# Substitutions in a minibinder against an RNase H family protein

The target is an RNase H family protein from Quatrionicoccus australiensis.

Target sequence: MPAKFGSRFAGHILVFSDASEKRHGGQAAVIFADTDEEPQINSRTTPLIGSNEQELQAALFALHHAGADFPGKPLALFCDNLDTVNRLQQAKMHGLGEDPELAQMLAEQQIIGGVLENTVITWIKAHATCRGNTLADHHAALAAA

Starting binder: QRPFAMFLPLNIDGEDVTVLVPDPYMAGMEYYDPDDPEDREQIEDFAEAMQEYIASMSDEELKAFARSLQQ

In silico complex, binder last:
Amino acid sequence: MPAKFGSRFAGHILVFSDASEKRHGGQAAVIFADTDEEPQINSRTTPLIGSNEQELQAALFALHHAGADFPGKPLALFCDNLDTVNRLQQAKMHGLGEDPELAQMLAEQQIIGGVLENTVITWIKAHATCRGNTLADHHAALAAA
Amino acid sequence: QRPFAMFLPLNIDGEDVTVLVPDPYMAGMEYYDPDDPEDREQIEDFAEAMQEYIASMSDEELKAFARSLQQ
């Protein structure tokens, strides 16, 4: 865990998502509730759906798990895909009524109401040396193999 | 009240345009410290990533995107 993220997002659950497409699609969520503890890691294998869609679905997968496991806690979601970051940030700024397809995806992923609004959407450079991003990349690649 | 804002230099239809990024968290930052080399590197990395993202857009998509950031 890089020291900057721990101190800058104090009080937040830190959530890292990543996706991979190899033989299959793979998604991973790495969740730090306490920077002194090991993260919770969830992953799944999916069909190939294209890298931008896979990244968006991985972010929603991560929000589902973090929202369900830490209800009412503010989240910080770290994602390296700008299409995903921009789409989620636009939904926060303008409301889900402006993006009904995303609203449907949130419902399909069973994301608790209010989770997106209570999540800081944060870009991180791909393959950064941050442990959360490294673990998400690794587990997404394993699920995609 | 807006905390940090970042200006991205873009080229749209042959014109140079500066676009305001309204939320510093989109750039992986809570705030920008000009004396911190890691913050400068993060801004440069984000700007490069944004240019690549924008390069995949049509001119119409890019104009719509730029307008959506200037709310």

Every structure and outcome here is a computational prediction, untested by experiment.

## Gly28 to Met, Asp45 to Phe

Binder Gly28 grazes target Thr122, while Asp45, in the first helix, rests against target Trp123 and salt-bridges Lys125. In predicted binding, this candidate is a step backward from the starting design. It has no reliable pose; losing the charge pair or crowding the loop could be responsible.

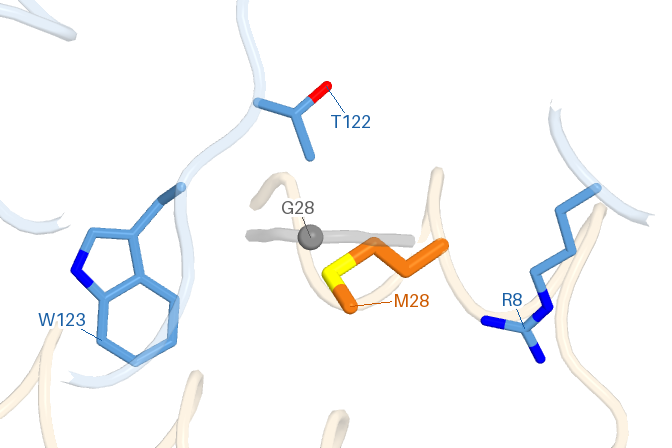
Gly28 to Met on the earlier pose, with the old side chain gray, the new orange, and target Arg8, Thr122 and Trp123 blue. Dashes in these pictures mark polar contacts in a single prediction; the description keeps to bonds found in a majority of the models.

## Asp39 to Tyr, Gln42 to Val

In the first helix, Asp39 salt-bridges target Lys4 and Arg8, and Gln42 brushes Trp123. The pair is predicted to reduce affinity. Its placement is uncertain, perhaps because tyrosine cannot offset those positive charges.

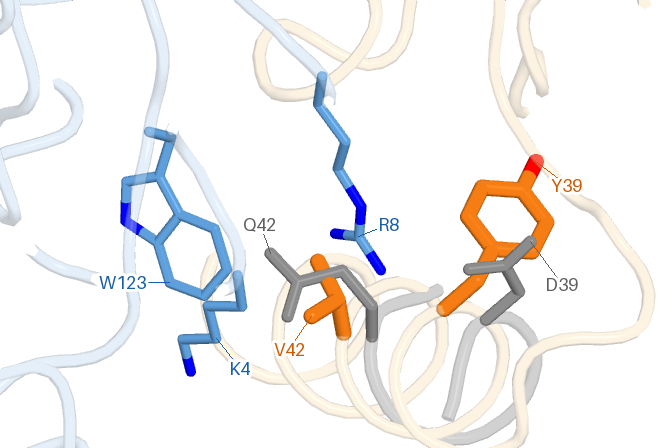
Asp39 to Tyr and Gln42 to Val, with target Lys4, Arg8 and Trp123.

## Asp23 to Pro, Pro24 to Ser

Neither loop residue holds a steady target contact. In silico, affinity improves, making this the running best. Ser24 only skims the target, but binder Tyr25 gains packing and a hydrogen bond with target Asn86. Moving the proline may reshape the loop to present its neighbors better.

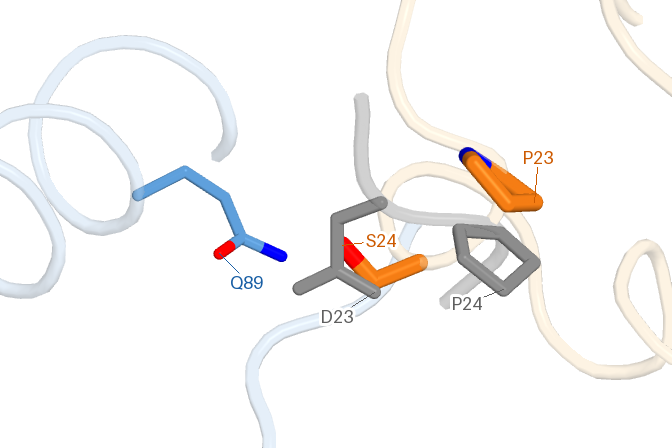
Pro24 to Ser and Asp23 to Pro, with target Gln89.

## Tyr25 to Asn, Phe46 to Tyr

Tyr25 hydrogen-bonds to target Asn86 and Gln90 and lies against Asn86, Gln89 and Met93; Phe46 leans on Trp123. Benchmarked against the running best, the candidate ranks lower for predicted binding. Tyr46 keeps Trp123 and adds Leu82, but Asn25 scarcely reaches the target helix, suggesting it is too short.

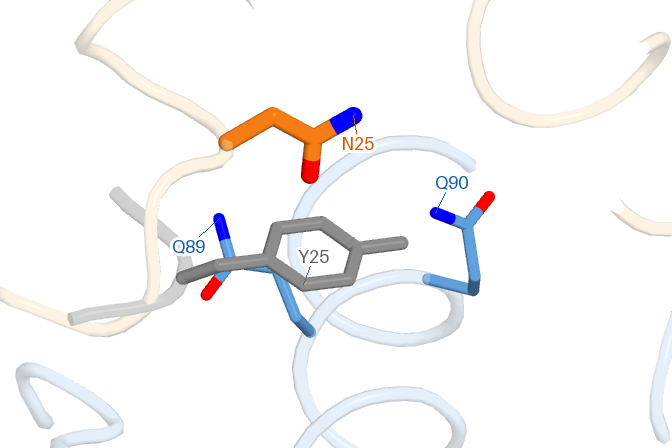
Tyr25 to Asn, old binder overlaid on the new pose, with target Gln89 and Gln90.

## Gly28 to Met, Tyr31 to Met, Phe65 to Tyr

Gly28 and Tyr31 graze target Arg8, and Phe65, in the second helix, contacts Asn86. Modelled binding takes a step backward. Met31 reaches target Phe9 and Val120, but the pose shifts and binder Tyr25 releases Asn86 and Gln89, apparently a poor trade.

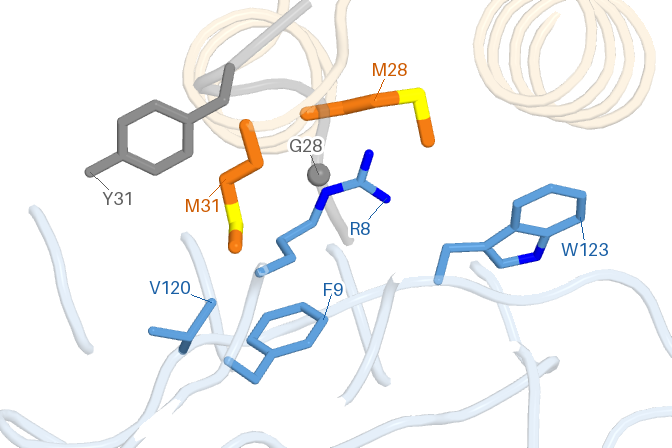
Tyr31 to Met and Gly28 to Met, old binder overlaid on the new pose, with target Arg8, Phe9, Val120 and Trp123.

## Phe46 to Leu, Ser68 to Thr

Phe46 sits against target Trp123; Ser68 hydrogen-bonds to Gln90 and, through backbone, His94. Together the substitutions are expected to reduce affinity. Trp123 and Gln90 stay engaged, but the His94 bond disappears and binder Tyr53 leaves target Asn86, which may explain the decline.

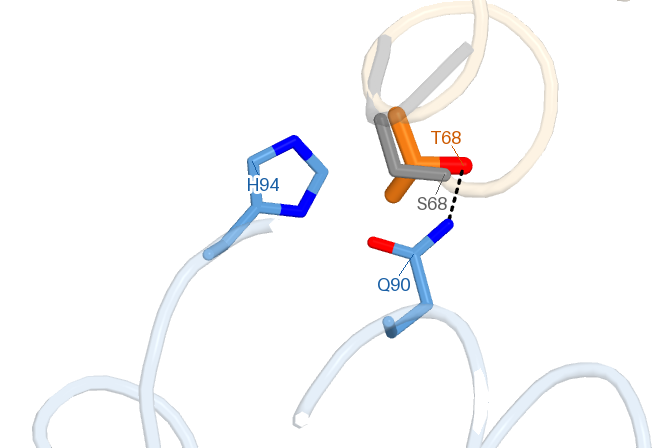
Ser68 to Thr, with target Gln90 and His94.

## Met50 to Ser, Tyr53 to Trp

Both first-helix residues cover target Leu82, and Tyr53 also contacts and hydrogen-bonds to Asp83 and Asn86. Computed affinity declines relative to the running best. Ser50 hardly reaches Leu82 and Trp53 lacks the Asn86 hydrogen bond, so both greasy and polar complementarity probably suffer.

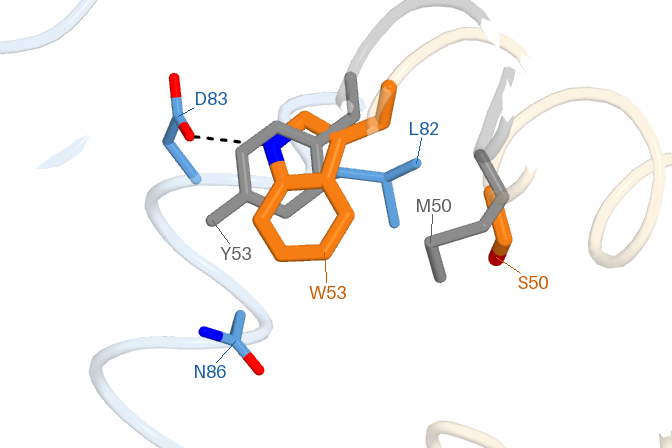
Tyr53 to Trp and Met50 to Ser, with target Leu82, Asp83 and Asn86.

## Glu30 to Tyr, Ala49 to Trp

Loop residue Glu30 has no lasting contact, while helical Ala49 nestles against target Trp123. The candidate ranks far below the running best for predicted binding. No dependable pose emerges, plausibly because tryptophan overfills a space that fits a methyl group.

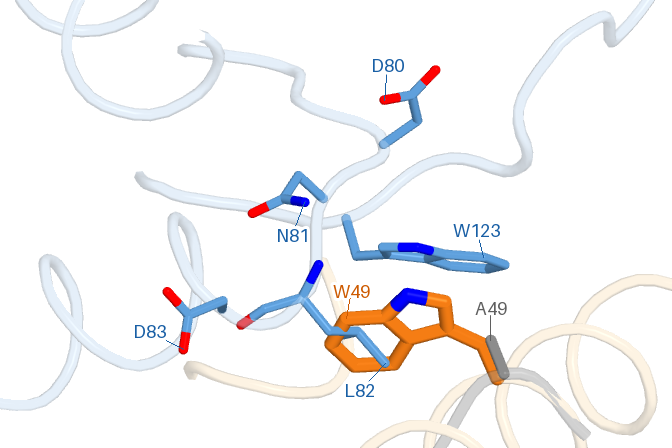
Ala49 to Trp on the earlier pose, with target Asp80, Asn81, Leu82, Asp83 and Trp123.

## Ala27 to Gly, Asp39 to Glu

Ala27 touches target Phe9 and Thr122, with a backbone hydrogen bond to the latter; Asp39 now pairs only with Lys4. Predicted binding improves, and both substitutions are kept. Gly27 adds a backbone-to-backbone bond with target Ile121, and Glu39 pairs with Arg8. Glycine's flexibility may help the loop meet the target strand, though glutamate's longer reach could also contribute.

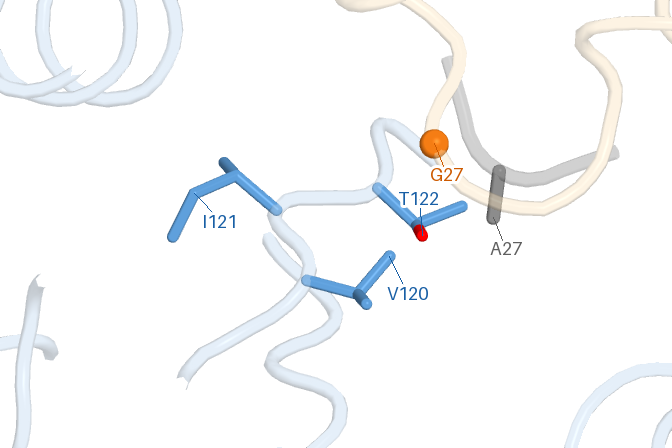
Ala27 to Gly, old binder overlaid on the new pose, with target Val120, Ile121 and Thr122.

## Phe46 to Tyr, Met50 to Gln

Both residues contact target Leu82, and Phe46 also meets Trp123. The pair is predicted to reduce affinity sharply. Those contacts persist, Gln50 hydrogen-bonds to target Asn86, and the Ile121 bond passes from binder Gly27 to Gly28. A polar amide beside Leu82 may be costly, but the contacts hardly explain so large a drop.

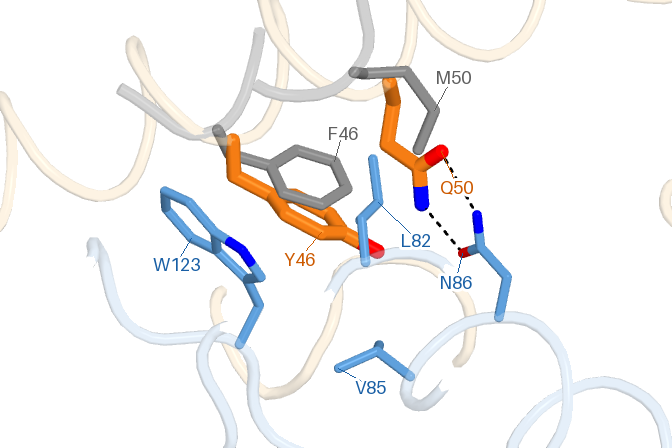
Phe46 to Tyr and Met50 to Gln, with target Leu82, Val85, Asn86 and Trp123.

## Pro3 to Lys, Ile54 to Val

Neither Pro3, near the N-terminus, nor Ile54, in the first helix, steadily touches the target. In silico, affinity improves, giving a new running best. The replacements make no steady contact either, and binder Met26 loses target Trp123, so the interface leaves the gain unexplained.

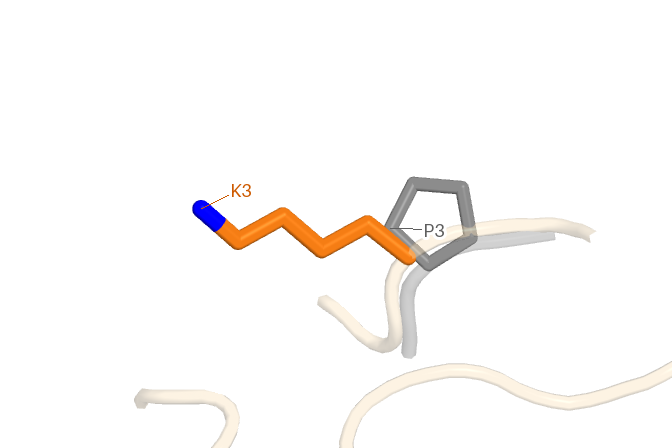
Pro3 to Lys, with no target residue near enough to draw.

## Gly28 to Asp, Glu39 to Gln, Leu69 to Ile

Gly28 makes a backbone hydrogen bond to target Arg8, Glu39 salt-bridges that arginine, and Leu69 brushes Gln90. Against the running best, predicted binding ranks lower. The binder docks differently, with none of the replacements engaged. Neutralizing Glu39 or giving position 28 a side chain may dislodge it.

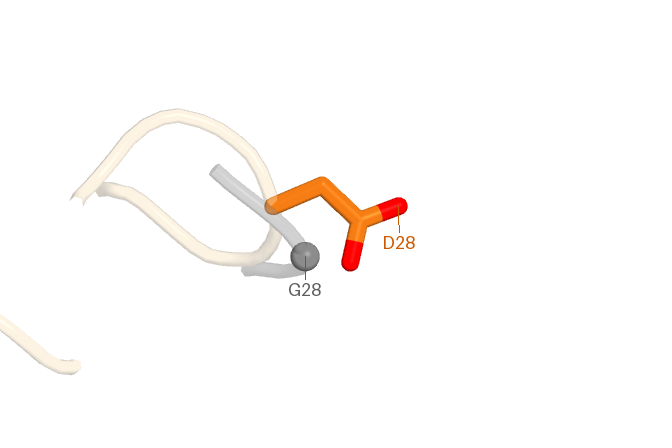
Gly28 to Asp, old binder overlaid on the new pose, with no target residue near enough to draw.

## Glu39 to Arg, Phe65 to Tyr

Glu39 pairs with target Arg8, and Phe65 rests on Asn86. In modelled binding, this is a large step backward. The pose changes and both positions lose contact. Arginine facing a basic patch should be repelled, although Tyr65 may share the blame.

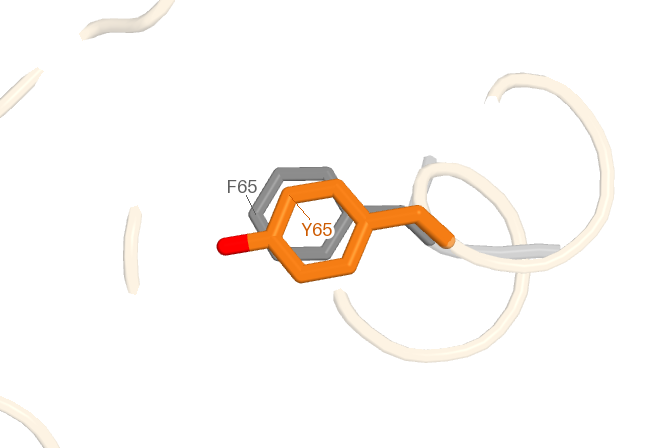
Phe65 to Tyr, old binder overlaid on the new pose, with no target residue near enough to draw.

## Gln1 to Ile, Asp33 to Tyr

Both loop residues only skim target Arg8. The substitutions are expected to reduce affinity greatly. Tyr33 lands on target Leu82 and Asp83 in a different pose, hinting that an extra exposed aromatic invites a competing arrangement.

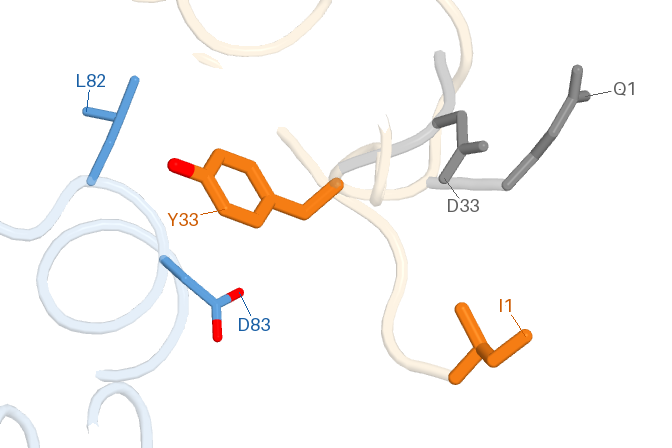
Asp33 to Tyr and Gln1 to Ile, old binder overlaid on the new pose, with target Leu82 and Asp83.

## Tyr25 to Met, Met29 to Asn, Phe46 to Tyr

Tyr25 hydrogen-bonds to target Asn86 and Gln90 and contacts Gln89; Met29 touches Phe5 and Arg8, and Phe46 meets Leu82 and Trp123. Computed affinity improves, and all three are carried forward. Met25 spreads across target Asn86, Gln89, Gln90 and Met93, suggesting that reach matters more here than hydrogen bonding. Asn29 bonds to the backbone of target Trp123, and Gly28 takes over Gly27's strand bonds. Tyr46 also appeared in two losing candidates, so its own contribution is unclear.

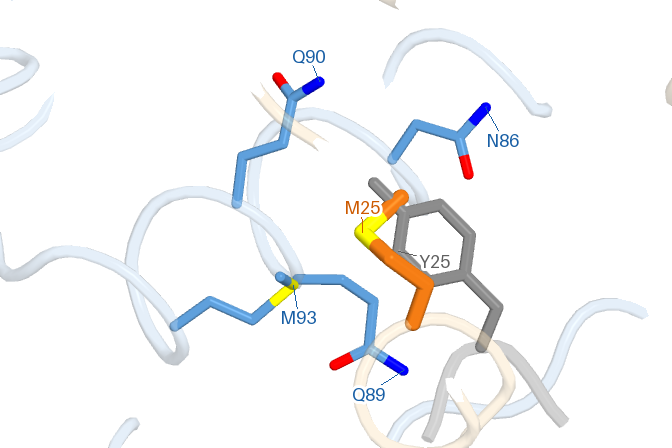
Tyr25 to Met, with target Asn86, Gln89, Gln90 and Met93.

## Asn29 to Met, Asp45 to Trp, Tyr53 to Leu

Asn29 bonds to target Trp123's backbone, Asp45 salt-bridges Lys125, and Tyr53 covers Leu82, Asp83 and Asn86. Predicted binding ranks far below the running best. The binder moves and all three positions disengage, probably because several anchors go at once.

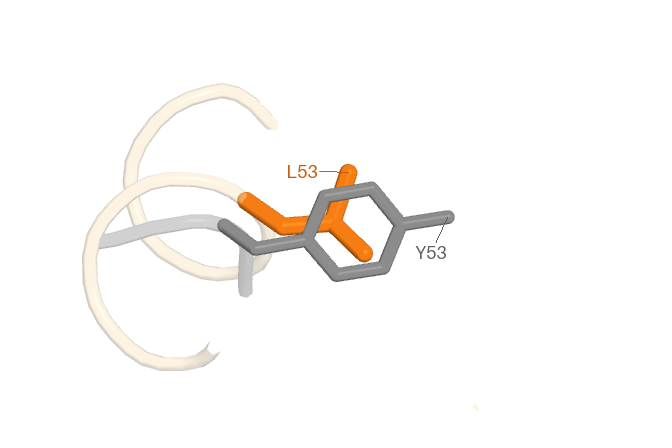
Tyr53 to Leu, old binder overlaid on the new pose, with no target residue near enough to draw.

## Met50 to Gln, Ser68 to Gln

Met50 contacts target Leu82, while Ser68 hydrogen-bonds to Gln90 and His94. In predicted binding, this is a step backward. These contacts survive and Gln50 again bonds to target Asn86, though binder Asp36 loses its salt bridge to Lys4. The added hydrogen bond may not repay making Leu82's partner polar.

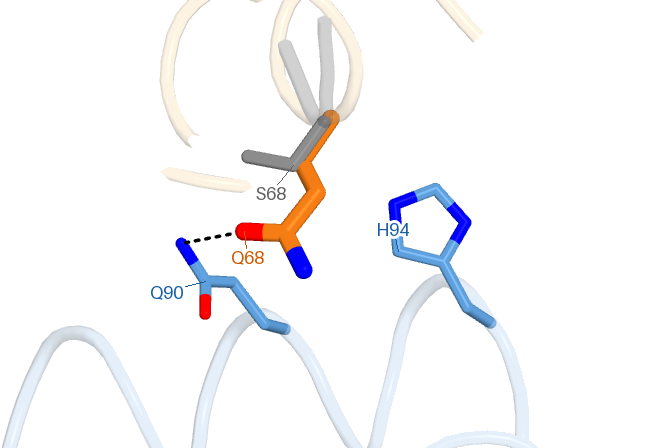
Ser68 to Gln, with target Gln90 and His94.

## What the target wants from a binder

The best design is the candidate that introduced Met25, Asn29 and Tyr46 together. It also carries Lys3, Pro23, Ser24, Gly27, Glu39 and Val54, and is predicted to bind far better than the start, with a confidently modelled interface.

Final binder: QRKFAMFLPLNIDGEDVTVLVPPSMMGGNEYYDPDDPEEREQIEDYAEAMQEYVASMSDEELKAFARSLQQ

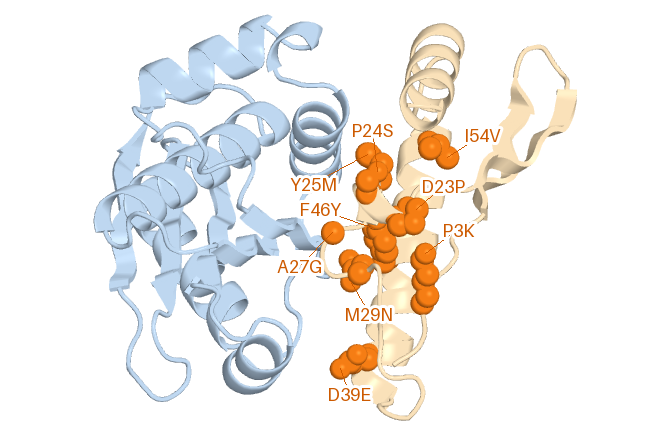
The final complex, target pale blue and binder pale orange, with side chains that differ from the start as orange spheres.

Because substitutions always came in groups, preferences at single positions are inferences. The predictions favor acidic binder residues at 36, 38 and 39 facing target Lys4 and Arg8, and at 45 facing Lys125. Around target Leu82 and Trp123, they favor an aromatic at 46, a small residue at 49, hydrophobic methionine at 50 and tyrosine at 53.

In the binder's loop, glycines at 27 and 28 and asparagine at 29 suit hydrogen bonding along the target strand from Ile121 to Trp123. Position 25 wants a long side chain to cover the target helix from Asn86 to Met93, while binder Ser68 supplies hydrogen bonds to target Gln90 and His94.

The predictions argue against removing or reversing the negative charge at 39 or 45, adding bulk at 28 or 49, placing a polar residue at 50, and swapping Phe65 for tyrosine.